# Fitting a minibinder to a bacterial DUF4833 protein

The surface this binder covers on its target, a bacterial DUF4833 domain-containing protein, runs from a helix with exposed isoleucines across a largely hydrophobic patch of strands. Proline-containing loops and charged side chains border it, and the target's lysine-tipped tail lies along one edge.

Target sequence: MKPLNPYAHLFNALHIITRSLNENQVIYEAALDEAGFSINDPVNIYWIMYGKKGTTTAPLNTIEKKIGYGIEITTATREEVGFYVKSLPENPIKAVITRDKDETTARALMYINGEESVVSQIYIKSKSSFPLPKVIYIDITGVSVKTGKEITERITPKK

The starting design is a 64-residue minibinder with three helices, the third of which supplies much of the interface.

Starting sequence: HITKKEKELIEEIEKLKQKALKLRRKGDPKYVEPVEEIAELLIQNGYDPSRVIDMVLVFVLFTR

Predicted structure:
């Protein structure tokens, strides 16, 4: 994962959203118990914020949940959760359980450039502009299941 | 859990998004005006522009 988040390895992260506007990140973390995904609330979403006083976390605000960084759950079982980031409805994600002996983890699957991939990062590139910043593109990065190689798809604004 | 004010704000943003999409589908460059209104509305209601605005702009401009 290219962006260095010193706390990423301590969370059951499915993927993150990073942004050129600043170093703060939104973490999408699997909520797992002994049986798999927590059915009622299977994905925890929160900010990691970097500041002079150190690194902190914060919840999403209501607008961020309902419109921006929040997700829409399309399916949810103990083994599999389908969802999409509400601002990216054309790029659905399937979170699946991985069991290795005594350890249960989750990973996020998404089609990237038409290839099934383990997604890791969604990067929003913006430019300062008056009166509003401009979103130039979004890069979705993961590792192709078929090839094992890193793959990135760039999305631009609809015309 | 959401307040009445927050609910009304979300509803207004949705209206402005639909106005922007309708203008954009017609090829009308004025579609930028309702996008700017969304950003202004959020700032006027105390939302941090460095935190929420980019993703709301994605919500409006990267969907159909």
């Amino acid at each position: 994962m290219k962006p260095l988040n010193p706390y990423a390895h301590l969370f059951n992260a499915l993927h993150i959203i990073t942004r050129s506007l600043n170093e703060n990140q939104v973490i999408y973390e699997a909520a797992l118990d002994e049986a798999g995904f927590s059915i009622n609330d299977p994905v925890n979403i929160y900010w990691i914020m970097y500041g002079k006083k150190g690194t902190t976390t914060a919840p999403l605000n209501t607008i961020e949940k309902k419109i921006g960084y929040g997700i829409e759950i399309t399916t949810a079982t103990r083994e599999e959760v389908g969802f999409y980031v509400k601002s990216l409805p054309e790029n659905p994600i399937k979170a699946v359980i991985t069991r290795d002996k005594d350890e249960t983890t989750a990973r996020a699957l998404m089609y990237i450039n038409g290839e099934e991939s383990v997604v890791s990062q969604i990067y929003i590139k913006s430019k300062s502009s008056f009166p509003l910043p401009k979103v130039i593109y979004i890069d979705i990065t993961g590792v192709s299941v078929k090839t094992g190689k890193e793959i990135t798809e760039r999305i631009t604004p609809k015309k | 859990h959401i307040t009445k004010k927050e609910k009304e704000l979300i509803e207004e943003i949705e209206k402005l998004k639909q106005k922007a999409l309708k203008l954009r589908r017609k090829g009308d460059p004025k579609y930028v005006e309702p996008v700017e209104e969304i950003a202004e509305l959020l700032i006027q209601n105390g939302y941090d522009p460095s935190r929420v605005i980019d993703m709301v702009l994605v919500f409006v401009l990267f969907t159909r």

All the effects described here are computed from the interfaces of predicted structures, so neither structures nor outcomes are measurements. Each variant is built on, and compared with, the best design so far, called the parent sequence.

## The third helix and its flanks

With the binder replacements V52->I, F59->W and R64->N, predicted affinity rises far above that of the starting design. W59 keeps the phenylalanine's contact with target I67, adds target G68 and forms a backbone hydrogen bond with target S87. N64 settles against target K158, which the arginine only grazed, plausibly because two positive charges no longer meet. I52 sits more loosely on target I63 and E64 than the valine did. The credit cannot be divided, and all three replacements enter the parent sequence.

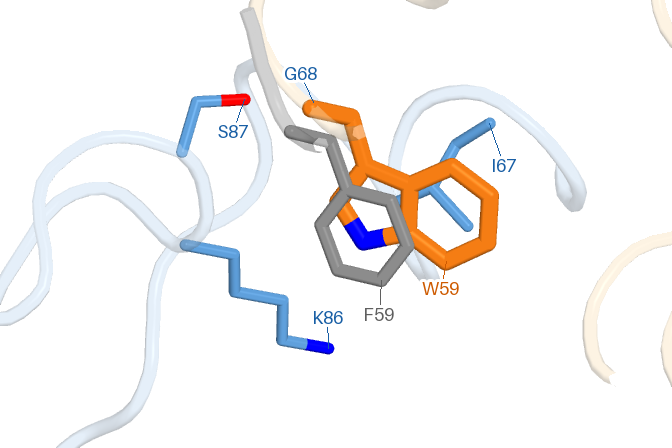
F59->W beside target I67, G68, K86 and S87, with the old side chain in gray, the new one in orange and target residues in blue. In every panel, a dashed line is a polar contact in that particular model; the description keeps to bonds found in a majority of the models.

The predicted effect of V58->F with F62->D is strongly unfavorable. Binder F62 rests on target V135, I138, I155, T156 and P157, a mostly nonpolar group. Aspartate gives up those contacts and brings a negative charge near target E90. F58 still finds hydrophobic partners, including target L88 and I155, so position 62 is the likelier culprit, though the pair does not prove it.

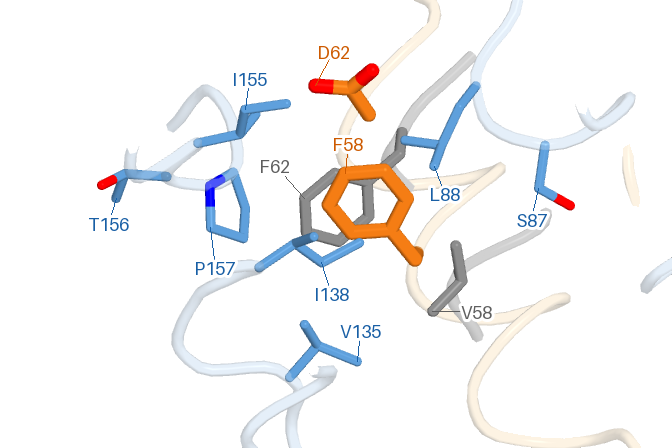
V58->F and F62->D among target L88, V135, I138, I155 and P157.

With F62->M alone, modelled affinity decreases sharply. Methionine reaches target I155 and P157 but misses V135, I138 and T156, and the backbone hydrogen bond between binder L61 and target K158 disappears. Being hydrophobic is apparently not enough here: the broad ring seems to span the patch in a way that a thin, flexible chain cannot.

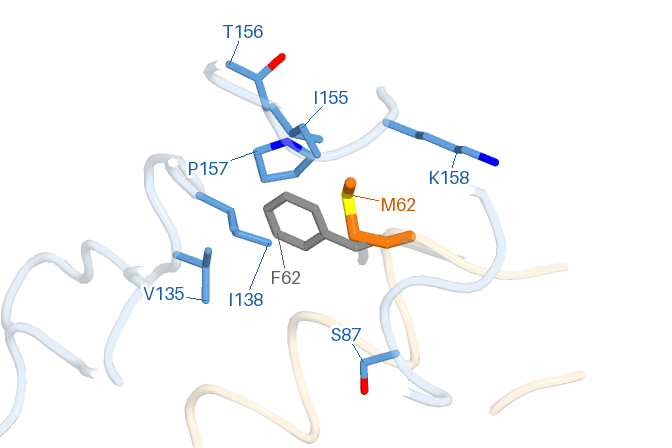
F62->M with target V135, I138, I155, T156, P157 and K158.

The I53->F variant shows reduced binding in the prediction. The ring keeps the isoleucine's contact with target P133 and adds target L132, while binder M55 trades target E64 for S87. These contacts do not explain the decline.

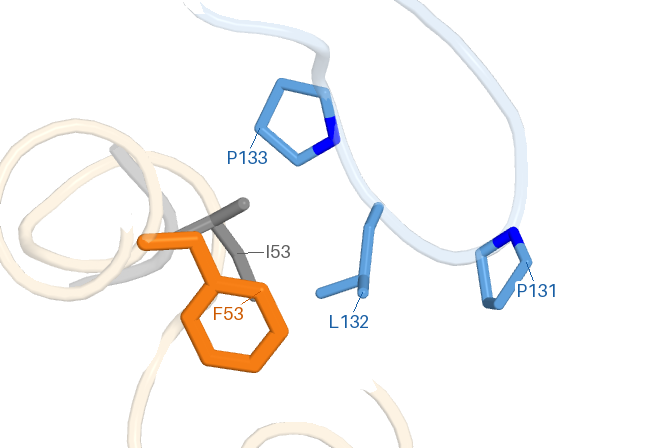
I53->F next to target P131, L132 and P133.

## The edges of the interface

Pairing R24->Y with N64->R is expected to lower affinity below that of the parent sequence. Tyrosine lies against target K158 and K159, as arginine did. At binder position 64, the restored arginine swaps a packing contact with target K158 for a close approach of like charges. Repulsion is a reasonable explanation, although the tyrosine may contribute.

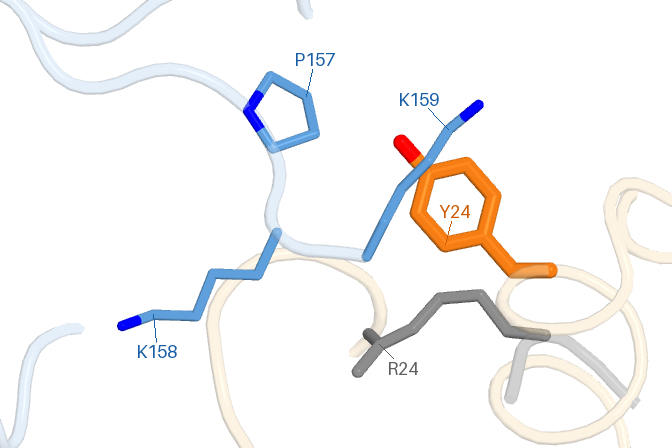
R24->Y alongside target P157, K158 and K159.

The computed effect of I2->N with I13->L is about neutral. Binder position 2 loses its steady contact with target T62, and L13 brushes target I63 and I67 as lightly as isoleucine did. These peripheral contacts seem to matter little, and the parent sequence is retained.

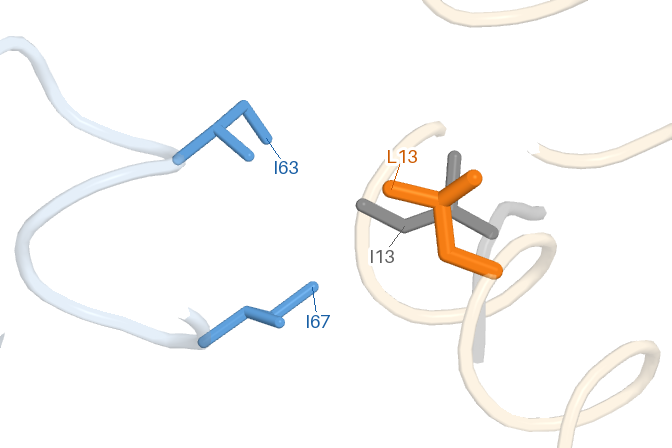
I13->L near target I63 and I67.

Predicted affinity decreases steeply with N64->L. Leucine hardly reaches target K158, where asparagine made steady contact. Binder L61 also loses its backbone hydrogen bond to that lysine, and binder F62 leaves target V135. A small polar residue may help seat this whole end of the binder in its charged surroundings.

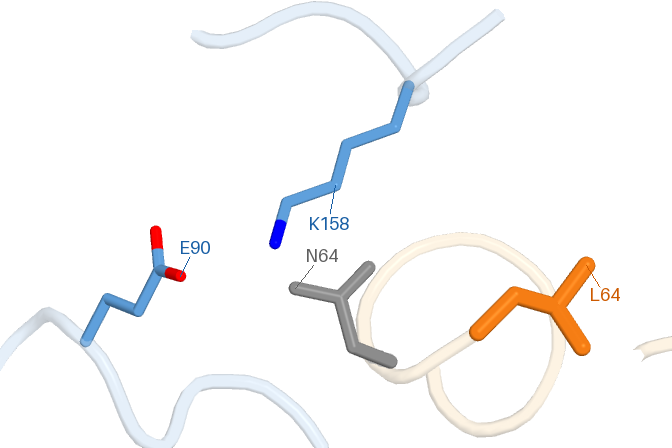
N64->L with target E90 and K158.

The variant combining E36->Y and V56->W shows greatly reduced binding in the model. Y36 touches target P131 and L132, just as glutamate did. Where valine only skimmed target I67, W56 presses on I63 and I67 and hydrogen-bonds to the latter's backbone. However, binder S50 loses its hydrogen bonds to target R19 and N22, and binder R51 loses its bond to target P59. The added bulk may shift the helix, buying local contacts at the expense of others.

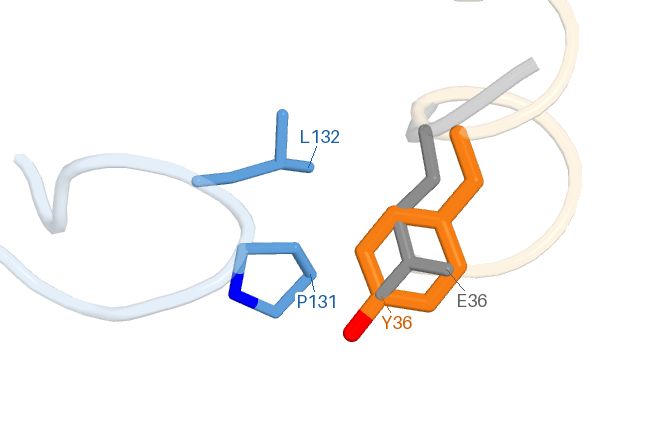
E36->Y beside target P131 and L132.

## Along the binding face of the third helix

The V58->M variant's predicted affinity stays about level with the parent sequence, which is kept. Methionine preserves contacts with target S87, I124 and I138 while exchanging target V135 for L88. The site appears to accept a longer, flexible hydrophobic chain without rewarding it.

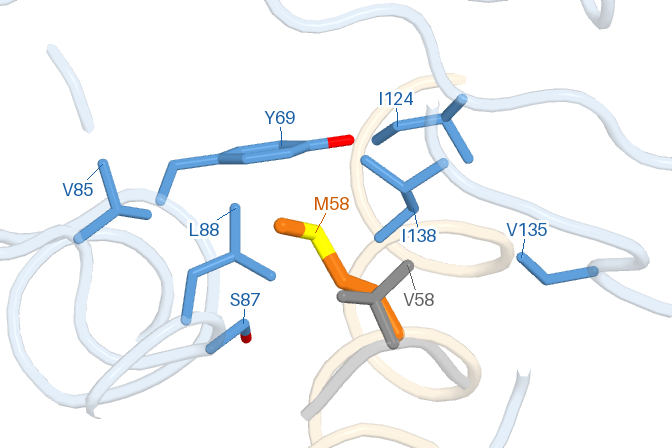
V58->M among target S87, L88, I124, V135 and I138.

Together, S50->V, R51->K and I53->V have a strongly unfavorable effect on computed binding. Lysine keeps arginine's contact with target W47 and its salt bridge to target E64, but drops the hydrogen bond to the backbone of target P59. V50 retains a backbone hydrogen bond to target R19 and loses the one to target N22, while V53 still meets target P133. The missing bonds could matter, but no single replacement can be blamed.

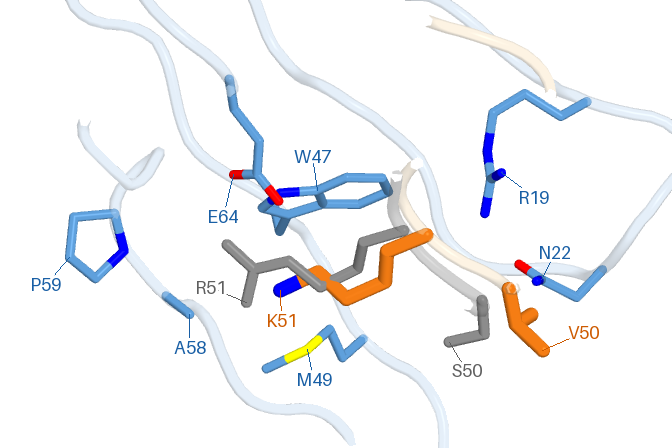
R51->K and S50->V with target R19, N22, W47, P59 and E64.

Modelled affinity decreases with L61->F. Either residue makes the same hydrogen bond to target K158, backbone to backbone, and the ring gains no contact of its own. Nearby, binder T63 slips off target S87, but the contacts offer no clear cause.

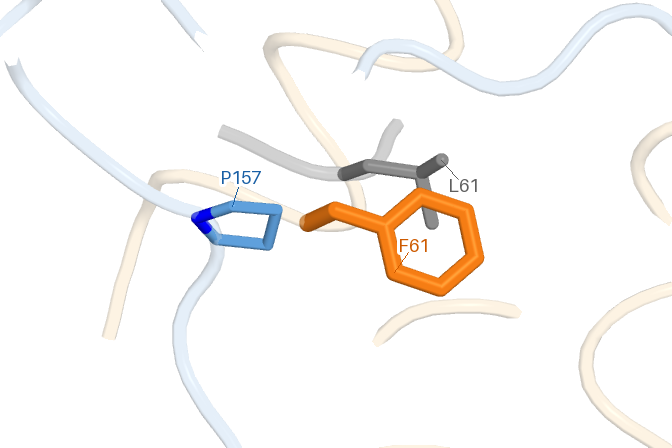
L61->F near target P157.

## The first helix and the binder's tip

The variant carrying E6->D, I10->R and R24->Y shows much weaker predicted binding. Aspartate, one carbon shorter than glutamate, loses the hydrogen bond to target T62. R10 gives up the hydrophobic contact with target I63 and remains against target K66, another positive residue. Y24 only grazes the target's tail. The first helix seems to loosen at both ends, with each replacement a possible contributor.

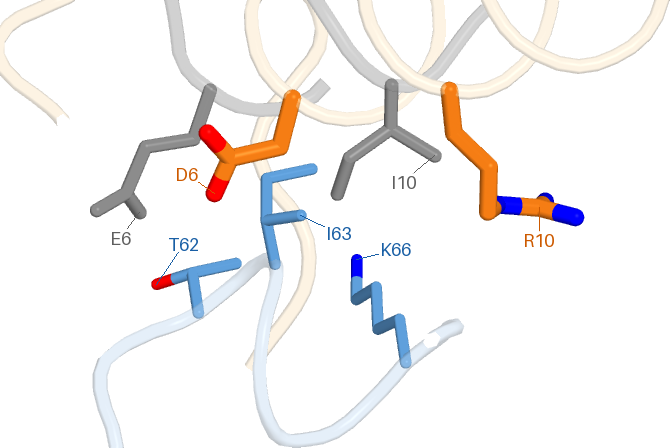
I10->R and E6->D facing target T62, I63 and K66.

With N64->H, expected affinity falls below that of the parent sequence. Histidine lies against target K158 just as asparagine does, so the contacts leave the difference unexplained. Polarity alone evidently does not capture what suits this position.

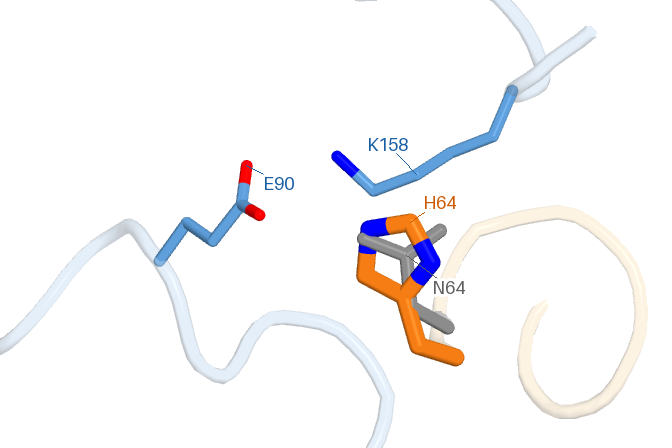
N64->H with target E90 and K158.

## The salt bridges of the third helix

The predicted effect of V35->F, R51->K and D54->L is severely unfavorable. In the parent sequence, V35 touches target L132, R51 pairs with target E64, and D54 forms a salt bridge with target R19 and a hydrogen bond with target Y69. The variant cannot be placed reliably on the target, so there are no new contacts to interpret.

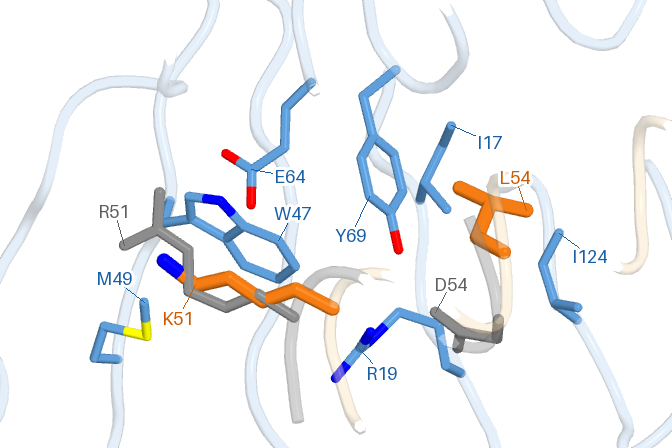
R51->K and D54->L with target R19, W47, E64, Y69 and I124.

Computed affinity decreases sharply when R51->D accompanies V58->M. D51 finds hydrogen bonds to target R19, N22, N24 and Y69, but forfeits the salt bridge to target E64 and the bond to target P59. M58 makes the same contacts as when it was neutral alone, which points to the aspartate. A negative charge probably fits poorly in the neighborhood of target E64.

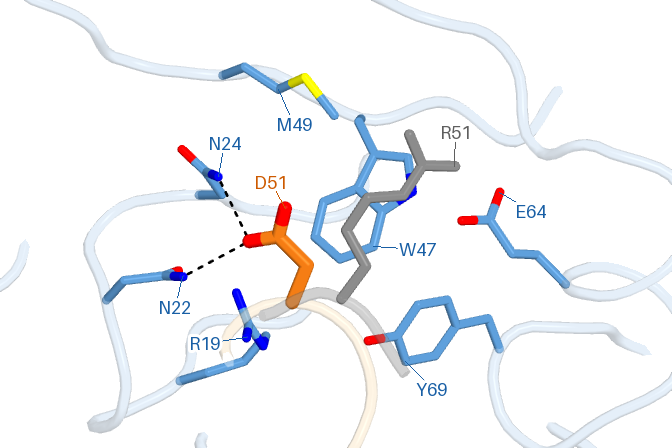
R51->D among target R19, N22, N24, W47, E64 and Y69.

The variant with R51->K and F62->E shows far weaker binding in the prediction. No dependable bound arrangement emerges. Glutamate would put a charge where phenylalanine covered target V135, I138 and I155, consistent with the earlier losses at binder position 62, though lysine may share the responsibility.

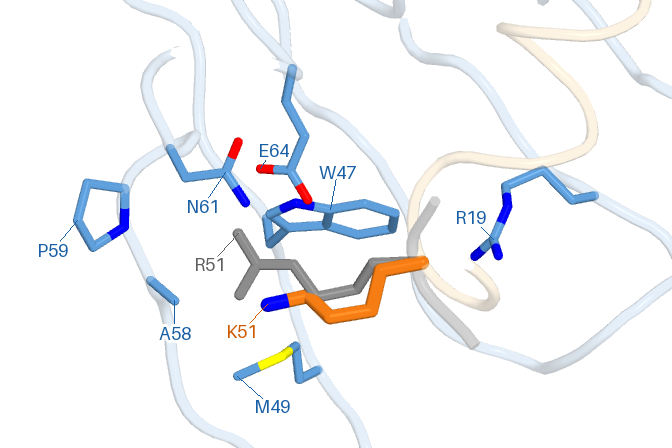
R51->K with target R19, W47, M49, P59 and E64.

## The target's tail and central patch

The R24->H variant's predicted affinity rises above that of the parent sequence. Arginine lay against target K158 and K159, whereas histidine hydrogen-bonds to the backbone of K158. A compact, mostly uncharged side chain that can make this bond plausibly suits the positive tail; tyrosine, also uncharged, did not make it. Farther away, binder I13 gains contact with target I63 and binder S50 loses its two backbone hydrogen bonds, so the effect may not be purely local. H24 is carried forward.

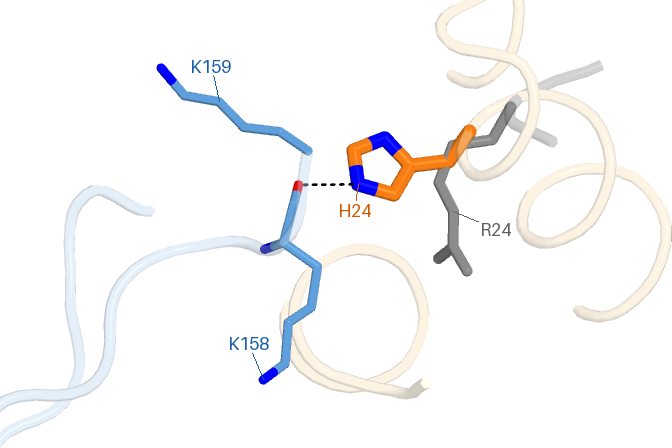
R24->H beside target K158 and K159.

Combining I52->L with V58->L has a strongly unfavorable effect on modelled binding. L52 keeps target E64 but loses target Y69. V58 touched target L88, I124, V135 and I138, while L58 reaches only target S87 and I138. Binder M55 also loses its hold on target S87. Both replacements preserve hydrophobicity, so side-chain shape is the likely issue, at one position or both.

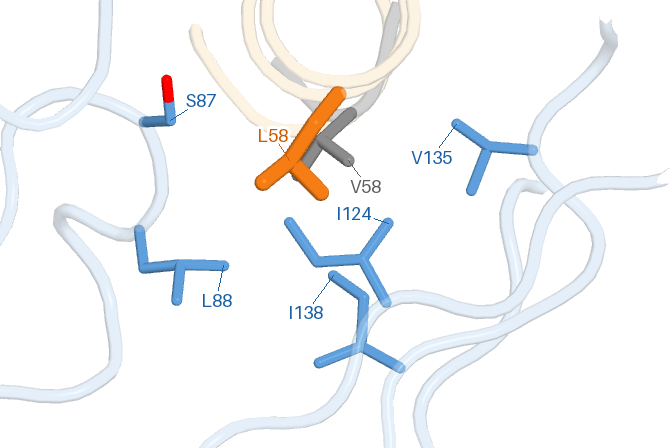
V58->L among target S87, L88, I124, V135 and I138.

With R51->G and D54->L, predicted affinity increases. Both salt bridges, to target E64 and R19, are gone. Instead, G51 makes a backbone hydrogen bond to target Y69, and L54 rests against target R19 and I124. Binder I52 gains target I63 and I67, and binder V32 reaches target L132. Burying charges means stripping away their water, so nonpolar packing may be the better bargain here, with glycine perhaps giving the helix room to settle. L54 also appeared in a poorly performing variant with F35 and K51, which suggests that context matters. The two replacements are kept as a pair.

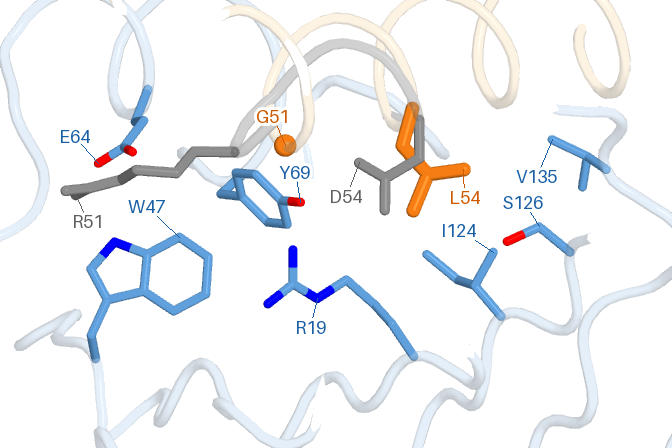
R51->G and D54->L with target R19, W47, E64, Y69 and I124.

## The whole interface

The best design carries R24->H, R51->G, V52->I, D54->L, F59->W and R64->N. Its interface is modelled with confidence, and its predicted binding is far better than that of the starting design.

Final sequence: HITKKEKELIEEIEKLKQKALKLHRKGDPKYVEPVEEIAELLIQNGYDPSGIILMVLVWVLFTN

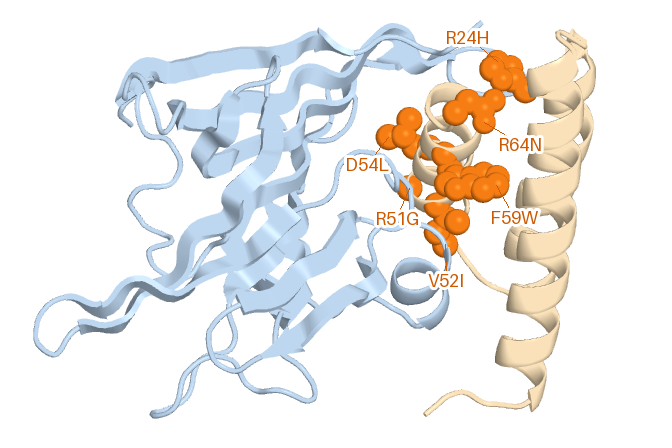
The final complex, with the target in pale blue, the binder in pale orange and side chains that differ from the start as orange spheres.

The predictions favor a third helix with a closely fitted hydrophobic face. The clearest preference is phenylalanine at binder position 62, spread over target V135, I138, I155 and P157. Position 58 suits valine and tolerates methionine, while binder M55 lies against target G68, Y69, S87 and I124. Binder I52 and W59 were favored in a group with N64, and they end up on the target's helix and on target S87 and P89, respectively. Glycine at 51 with leucine at 54 is preferred even to the original salt-bridging residues.

Around the rim, the predictions favor modest polar side chains near target K158: histidine at binder position 24 and asparagine at 64, with leucine retained at 61, whose backbone bonds to that lysine. Binder E6 and I10 remain against the target's helix, although neither was tested alone.

They argue against negative charge at binder positions 51 and 62, against leucine, histidine and probably arginine at 64, and against phenylalanine at 53 or 61. On this surface, extra bulk and extra contacts do not reliably improve predicted binding; the side chain has to suit the shape and charge of its particular site.